Engineer: This site on a Clostridia DUF327 domain-containing protein is mostly helical, with aromatic and aliphatic side chains lying among charged ones. How can a nanobody cover the greasy parts while satisfying the charges?

The target is: MEIQRINSNTPVKRDKPSIGEKKSFAQSFSFAKEKKNDEQLKRMLDDIKKKGNRLAITKCYADVKSYKNMIKEYLESVLSYMYDVKKDISFWQTQYFITVDVIDNKLEELTQALLENQGENIDIASTIDEISGLIVDIYK

The starting nanobody is: EVQLVESGGGVVQPGGSLRLSCVASRIDFSKKSMAWYRQTPGNQRDWLATILKDGNKFYADSVKGRFTVSRDNAKNTVYLQMNSLRPEDTALYYCRDFWSDYWGQGTLVTVSS

Modelled complex:
């Protein structure tokens, strides 16, 4: 992991980022990989759960779209985090992508139901509960 | 809206190589994670590879070691380098923003045995 050392010569960090956020550069240099830590992942998960609860009430496409985007960012962050902190994630990775596929299908069901004003065709609250359980199971 | 155009498919002999390209437009490509899938008639699409916006790469076991995903953000393009192709790799290949609603038309790869 990591990060640098070291420095016999350096270009060790050839950062050159796009500007993005002003990075705190006194420090480590995983710039191209702005990693989430465990605390940040838990906060993202809480935000997803809040959005899911709201979507179950509002049942509108804008909330489905926001919900999907929050889930995407979380799933990407979890995958990147596990890749970086674990030596061998091959068993976890297999389950991860299977579960992501199930989540993707359920999000598509929600999206189609709301785009076509057919929210009565599926149980939106139950589908959101299923998605929430799957997301929690990916990263324990 | 968002458009994804796959190319580079064709007919190749077993053991051969192909490089697929997918050009994306009307998205902020540098902020998107991209993935490759394939589909044979009558089956679900199978996930093959993902490249995250931070550059991390992930592969399904069936293609690990033979396929390499890469991206060029300046060209809004994601690539799939396919080596050591087998007849079982014959399929329609799709790219996707990993979790978006948008799919391309696909590009056909045929590995003749």
């Amino acid at each position: 992991m990591e990060i640098q050392r070291i420095n016999s010569n350096t270009p060790v960090k050839r950062d050159k980022p796009s500007i993005g956020e002003k990075k705190s550069f006194a420090q480590s240099f995983s710039f191209a990989k702005e990693k989430k830590n465990d605390e940040q992942l838990k906060r993202m998960l809480d935000d997803i759960k809040k959005k899911g609860n709201r979507l179950a009430i509002t049942k509108c496409y804008a909330d489905v779209k926001s919900y999907k985007n929050m889930i995407k960012e979380y799933l990407e962050s979890v995958l990147s985090y596990m890749y970086d902190v674990k030596k061998d994630i091959s068993f976890w990775q297999t389950q991860y992508f299977i579960t992501v596929d199930v989540i993707d299908n359920k999000l598509e069901e929600l999206t189609q139901a709301l785009l076509e004003n057919q929210g009565e065709n599926i149980d939106i609250a139950s589908t959101i509960d299923e998605i929430s359980g799957l997301i929690v199971d990916i990263y324990k | 809206e968002v458009q994804l155009v796959e190319s580079g498919g064709g007919v190749v002999q077993p053991g051969g190589s192909l490089r697929l390209s997918c050009v994306a437009s009307r998205i902020d490509f540098s902020k998107k994670s991209m993935a490759w899938y394939r589909q044979t008639p009558g089956n679900q699409r199978d996930w093959l590879a993902t490249i995250l916006k931070d550059g991390n790469k992930f592969y399904a076991d069936s293609v690990k070691g033979r396929f390499t995903v890469s991206r060029d953000n300046a060209k809004n393009t994601v690539y799939l380098q396919m080596n050591s192709l087998r007849p079982e790799d014959t399929a329609l290949y799709y790219c996707r923003d990993f979790w978006s609603d948008y799919w391309g038309q696909g590009t056909l790869v045929t590995v003749s045995s």

Analyst: All structures and binding changes here are computed rather than measured. Numbering runs sequentially along each chain, without an antibody scheme. Initially, the binder's CDR2 lies over target Leu79, Tyr83 and Phe97, while CDR3 covers Leu75 and Val100 and pairs with Lys68 and Asp104.

Engineer: What happens to binding with Ser33→Gln, Lys57→Pro, Phe58→Asp and Arg96→Asn?

Analyst: It is predicted to get far weaker, with no reliable pose. The binder gives up Phe58's ring against target Leu79, Tyr83, Gln93 and Phe97, and Arg96's salt bridge to Asp104. Either could matter, but the substitutions cannot be separated.

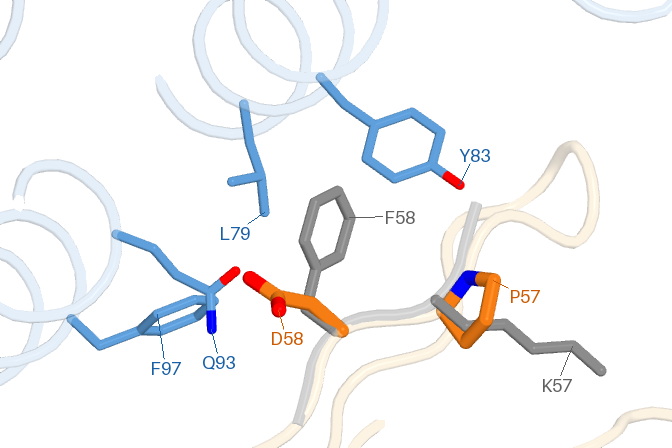
Phe58→Asp and Lys57→Pro overlaid on the earlier pose near target Tyr83 and Phe97, with old side chains gray, new ones orange and target residues blue. Dashes in these pictures mark polar contacts in a single prediction; some don't hold up in repeat predictions, and the text doesn't count them.

Engineer: Would Asp54→Asn with Phe98→Leu bind more weakly or more strongly than the best design so far?

Analyst: More weakly, the prediction says, and its placement is uncertain. Binder Asp54 hydrogen-bonds to target Ser80, and Phe98 in CDR3 rests on Phe97 and Val100. Leucine may cover that patch less well.

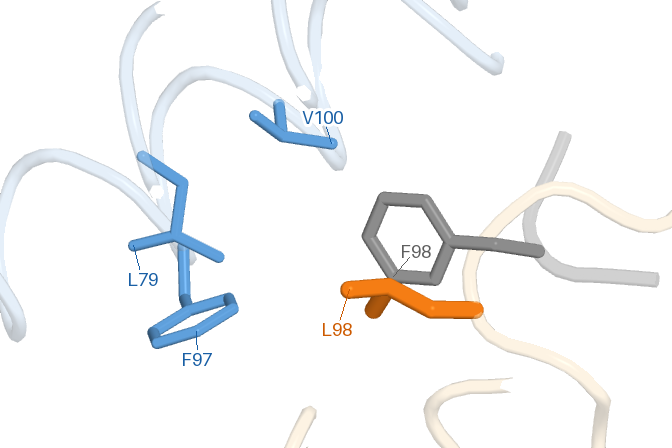
Phe98→Leu beside target Leu79, Phe97 and Val100.

Engineer: How does Lys53→Arg with Lys57→Met fare?

Analyst: Worse in the model, without a dependable pose. These CDR2 lysines only graze target Glu76 and Tyr83, respectively, so their contacts don't explain the loss.

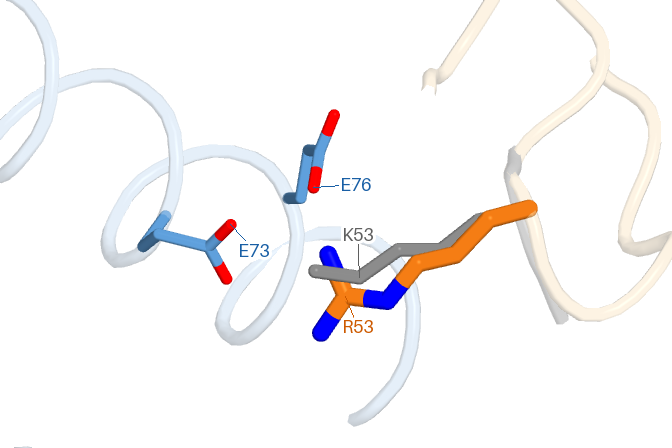
Lys53→Arg overlaid on the earlier pose near target Glu73 and Glu76.

Engineer: Is binding enhanced by Asp54→Gly, Phe58→Tyr, Trp99→Arg and Asp101→Ser?

Analyst: No, predicted binding is greatly diminished and the pose unresolved. Binder Trp99 lies against target Lys72, Leu75, Glu76 and Val100, while Asp101 pairs with Lys68. Removing that pair and putting arginine near lysines could both contribute.

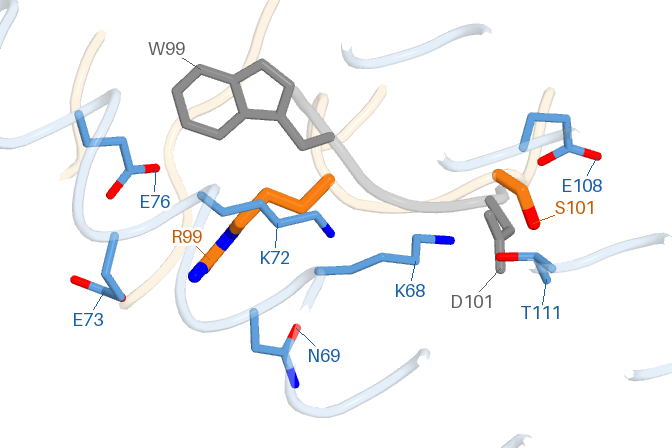
Trp99→Arg and Asp101→Ser overlaid on the earlier pose near target Lys68, Lys72 and Glu76.

Engineer: Does Ser33→Arg alone hold the target more firmly?

Analyst: No, less firmly, by prediction. Ser33 in CDR1 hydrogen-bonds to target Glu76. Arginine could in principle form a salt bridge there, but no convincing pose emerges, so a matching charge seems insufficient.

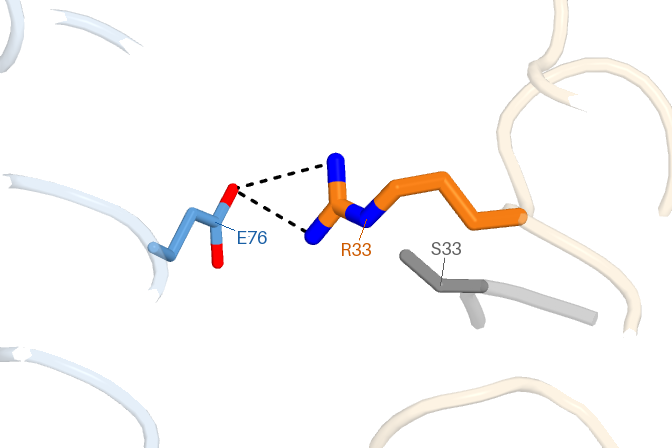
Ser33→Arg beside target Glu76.

Engineer: Evaluate Ser33→Arg, Thr50→Ile, Leu52→Ile and Phe98→Ala: better, worse or equivalent?

Analyst: A far worse predicted binder, with no settled pose. Besides repeating the arginine, it reshapes CDR2 where Leu52 meets target Glu76, Leu79 and Ser80, and strips away the ring at binder position 98. Lost hydrophobic cover is plausibly part of the cost.

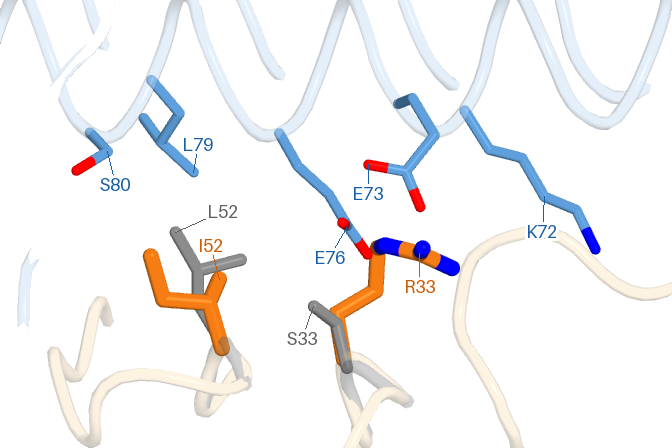
Leu52→Ile and Ser33→Arg overlaid on the earlier pose near target Glu76, Leu79 and Ser80.

Engineer: What happens if we go with Phe58→Tyr and Phe98→Leu?

Analyst: Modelled binding weakens, and the pose is doubtful. Both binder rings touch target Phe97; one gains a hydroxyl and the other becomes a smaller, branched chain. Either might disturb that packing.

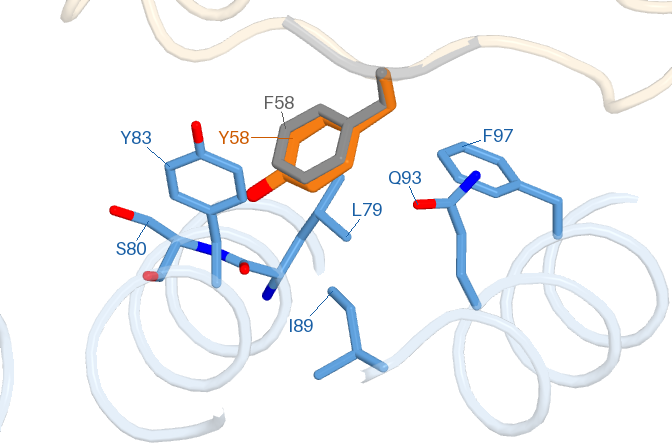
Phe58→Tyr overlaid on the earlier pose near target Leu79, Tyr83, Gln93 and Phe97.

Engineer: Weaker or stronger with Leu52→Asn, Asp54→Lys, Asn56→Glu and Trp99→Arg?

Analyst: Much weaker is the expectation, with no trustworthy placement. Charges change where CDR2 meets target Ser80 and Tyr83, and two hydrophobic contacting residues turn polar. No single substitution can be blamed, and the starting nanobody remains the best design so far.

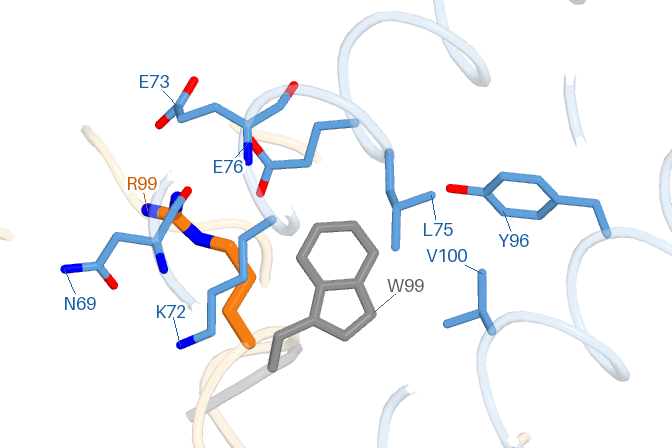
Trp99→Arg overlaid on the earlier pose near target Lys72, Leu75, Glu76 and Val100.

Engineer: How does the Trp99→Leu mutant fare?

Analyst: It fares better in the prediction and is carried forward. Leucine keeps tryptophan's packing on target Lys72, Leu75 and Val100, leaves Glu76 and reaches Asp104. Neighbouring binder Phe98 now lies on Leu75, Glu76 and Val100, with a backbone hydrogen bond to Lys72. A smaller hydrophobic side chain may let CDR3 settle more comfortably.

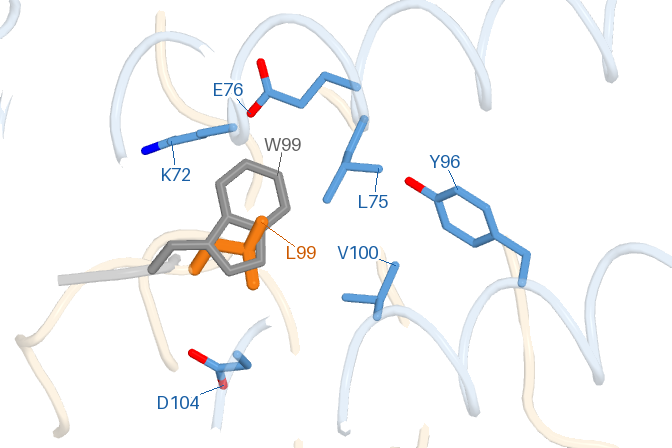
Trp99→Leu among target Lys72, Leu75, Val100 and Asp104.

Engineer: Do Leu52→Asn and Phe98→Trp enhance binding over that?

Analyst: Yes, computed binding is enhanced, and both are kept. Binder Asn52 gives up leucine's hold on target Leu79 and Ser80, and Thr50 leaves Phe97. Trp98 trades its Lys72, Leu75 and Val100 contacts for Leu79, Tyr96 and Phe97, retaining Glu76. The larger ring may cover what leucine vacates, though neither substitution is isolated.

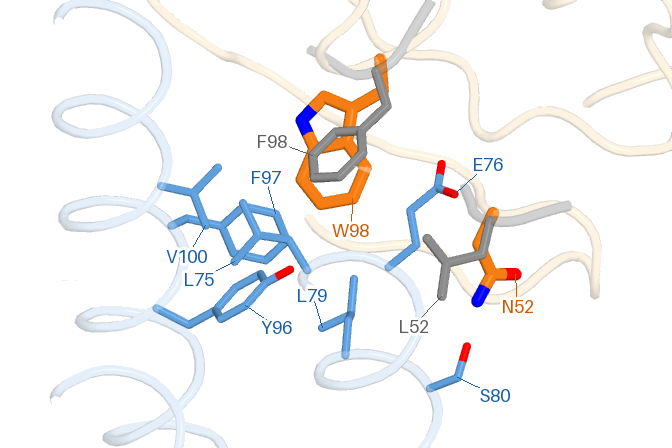
Phe98→Trp and Leu52→Asn near target Glu76, Leu79, Tyr96 and Phe97.

Engineer: Does Phe58→Met leave the target bound more firmly?

Analyst: No, far less firmly in the model. Methionine touches the same target residues: Leu79, Tyr83, Gln93 and Phe97. Binder Leu99 loses Leu75 and Val100, though hydrogen bonds appear elsewhere, including binder Asp61 to target Thr94. I infer that a flexible chain cannot replace the flat, rigid ring, even with the same neighbours.

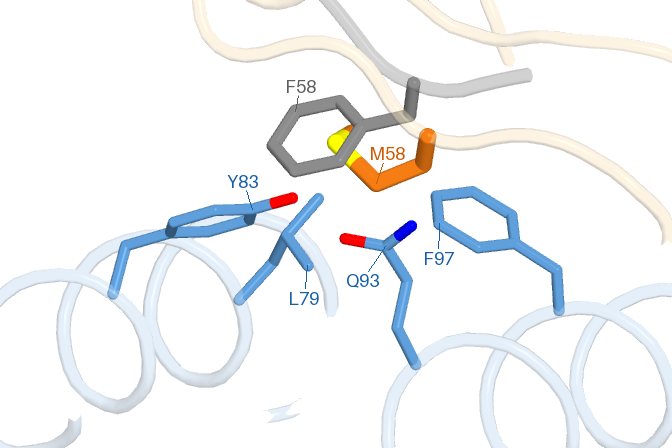
Phe58→Met among target Leu79, Tyr83, Gln93 and Phe97.

Engineer: Evaluate Lys31→Glu, Ser33→Met, Trp98→Phe and Ser100→Thr.

Analyst: A better predicted binder, and now the best design so far. Met33 packs on target Glu76 and Leu79, where serine by then only brushed Glu76. Phe98 regains its earlier contacts, Thr100 leans on Lys72, and Glu31 makes no lasting contact. Binder Thr50 returns to Phe97 and Asp54 pairs with Lys35, although Asp97 approaches the like-charged Glu76. Methionine may take over covering Leu79, but the credit belongs to the set.

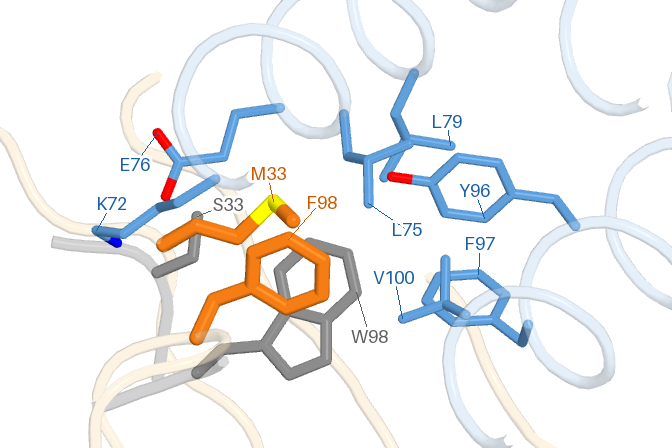
Trp98→Phe and Ser33→Met near target Leu75, Glu76, Leu79 and Val100.

Engineer: What happens with Thr50→Ser and Phe58→Asn?

Analyst: Predicted binding falls sharply and the pose shifts. Binder Ser50 still touches target Phe97. Asn58 hydrogen-bonds to Gln93 and keeps Phe97 but loses Leu79 and Tyr83, and the Asp54 bridge to Lys35 disappears. A hydrogen bond seems poor payment for the ring's coverage.

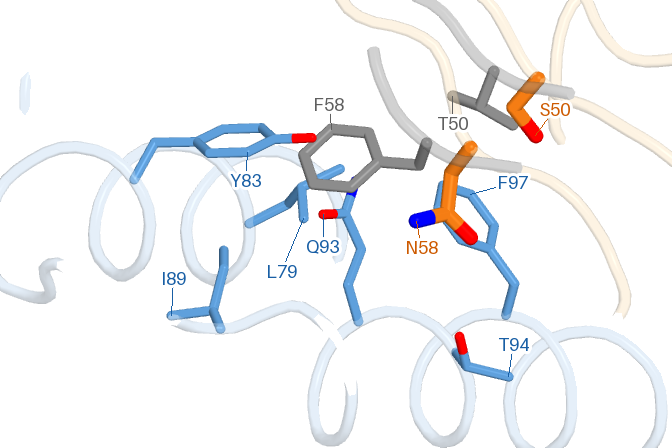
Phe58→Asn and Thr50→Ser near target Leu79, Tyr83, Gln93 and Phe97.

Engineer: Would Met33→Phe, Asp54→Phe, Asp97→Gly and Thr100→Val bind more weakly or more strongly?

Analyst: Far more weakly, most likely; the model finds no firm pose. Binder Asp54 and Asp97 can no longer form salt bridges with target Lys35 and Lys72. Added hydrophobicity and relief of the repulsion from Glu76 apparently fail to compensate.

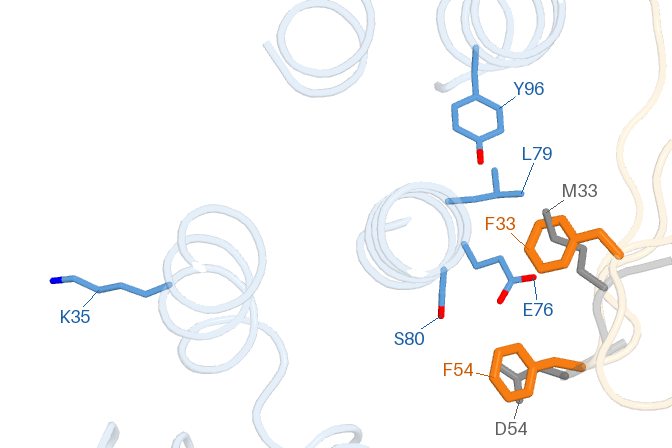
Met33→Phe and Asp54→Phe near target Lys35, Glu76 and Leu79.

Engineer: How does the mutant with Asn56→Arg, Phe58→Tyr, Asp97→Glu and Phe98→Tyr fare?

Analyst: Far worse, as modelled. Binder Arg56 stays on target Tyr83, and Glu97 keeps the Lys72 bridge while escaping Glu76. However, Tyr58 loses Leu79, Tyr98 moves from Leu75 and Glu76 toward Phe97 and drops its backbone hydrogen bond, and the Lys35 bridge goes. Hydroxyls may suit these greasy spots poorly, but neither is tested alone.

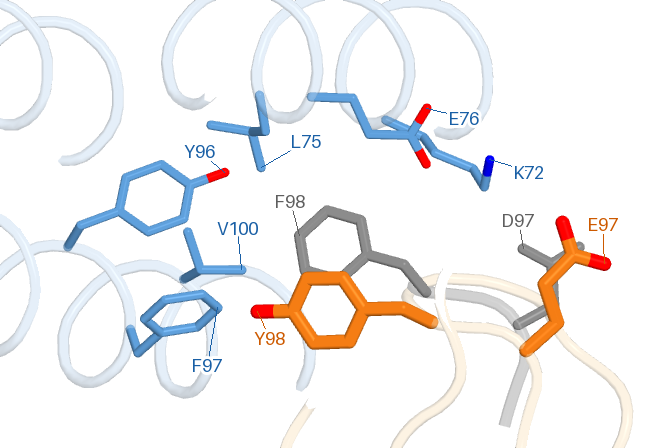
Phe98→Tyr and Asp97→Glu near target Lys72, Leu75, Glu76 and Phe97.

Engineer: Is binding enhanced by Glu31→Lys with Asn56→Gln?

Analyst: No, it is predicted to diminish. Binder Gln56 keeps target Tyr83 and adds a hydrogen bond to Asp84, but Asp54 loses Lys35, perhaps the costlier change. Binder position 31 has no stable contact either way, so any effect there is probably indirect.

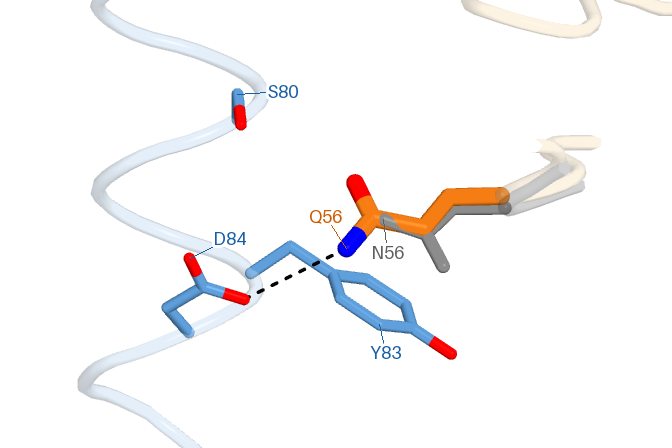
Asn56→Gln near target Ser80, Tyr83 and Asp84.

Engineer: Does Leu99→Gly hold the target more firmly?

Analyst: No, the prediction is far less firmly, with no credible pose. Binder Leu99 by now packs against target Lys72 and Asp104. Glycine removes that side chain and may loosen CDR3, so shrinking this position seems to help only so far.

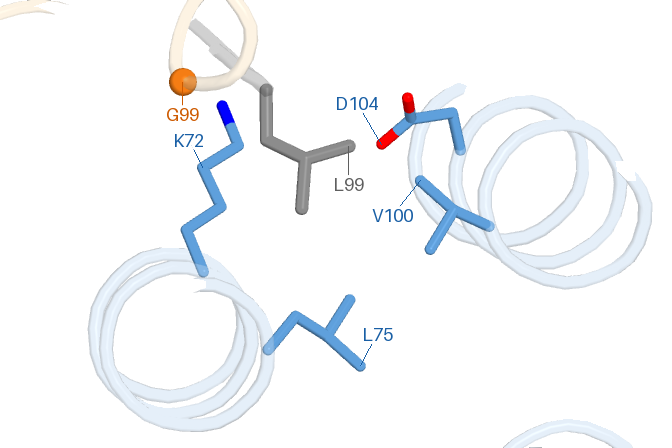
Leu99→Gly near target Lys72, Leu75, Val100 and Asp104.

Engineer: Which design is best overall?

Analyst: The one carrying Lys31→Glu, Ser33→Met, Leu52→Asn, Trp99→Leu and Ser100→Thr. It is predicted to bind far better than the start, with a confidently modelled interface.

Its sequence is: EVQLVESGGGVVQPGGSLRLSCVASRIDFSEKMMAWYRQTPGNQRDWLATINKDGNKFYADSVKGRFTVSRDNAKNTVYLQMNSLRPEDTALYYCRDFLTDYWGQGTLVTVSS

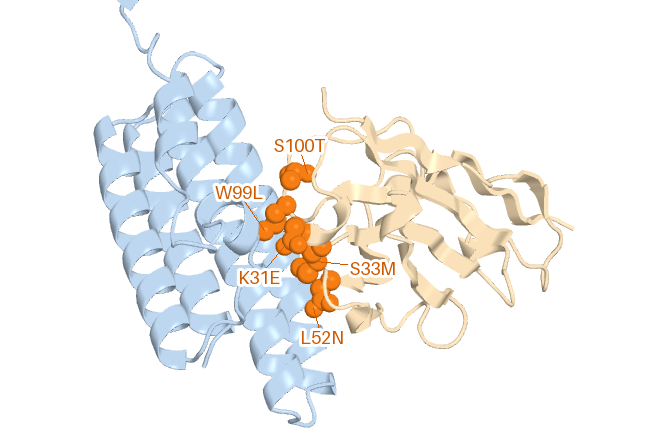
The final complex, with the target pale blue, the binder pale orange and side chains differing from the start as orange spheres.

Engineer: So what does this target want from a binder?

Analyst: The predictions favor a hydrophobic centre edged with salt bridges. Single substitutions support phenylalanine at binder position 58, over target Leu79, Tyr83, Gln93 and Phe97, and a medium-sized aliphatic side chain, leucine, at 99. Combined changes point to phenylalanine or tryptophan at 98 and methionine at 33, while binder Trp47 and Thr50 help cover target Phe97.

Around that centre, the favored design pairs binder Asp54, Asp97 and Asp101 with target Lys35, Lys72 and Lys68, respectively, and binder Arg96 with target Asp104. The predictions argue against arginine at 33, glycine at 99 and losing the ring at 58, and less conclusively against tyrosine at 58, small side chains at 98 and trading salt bridges or packing for an extra hydrogen bond.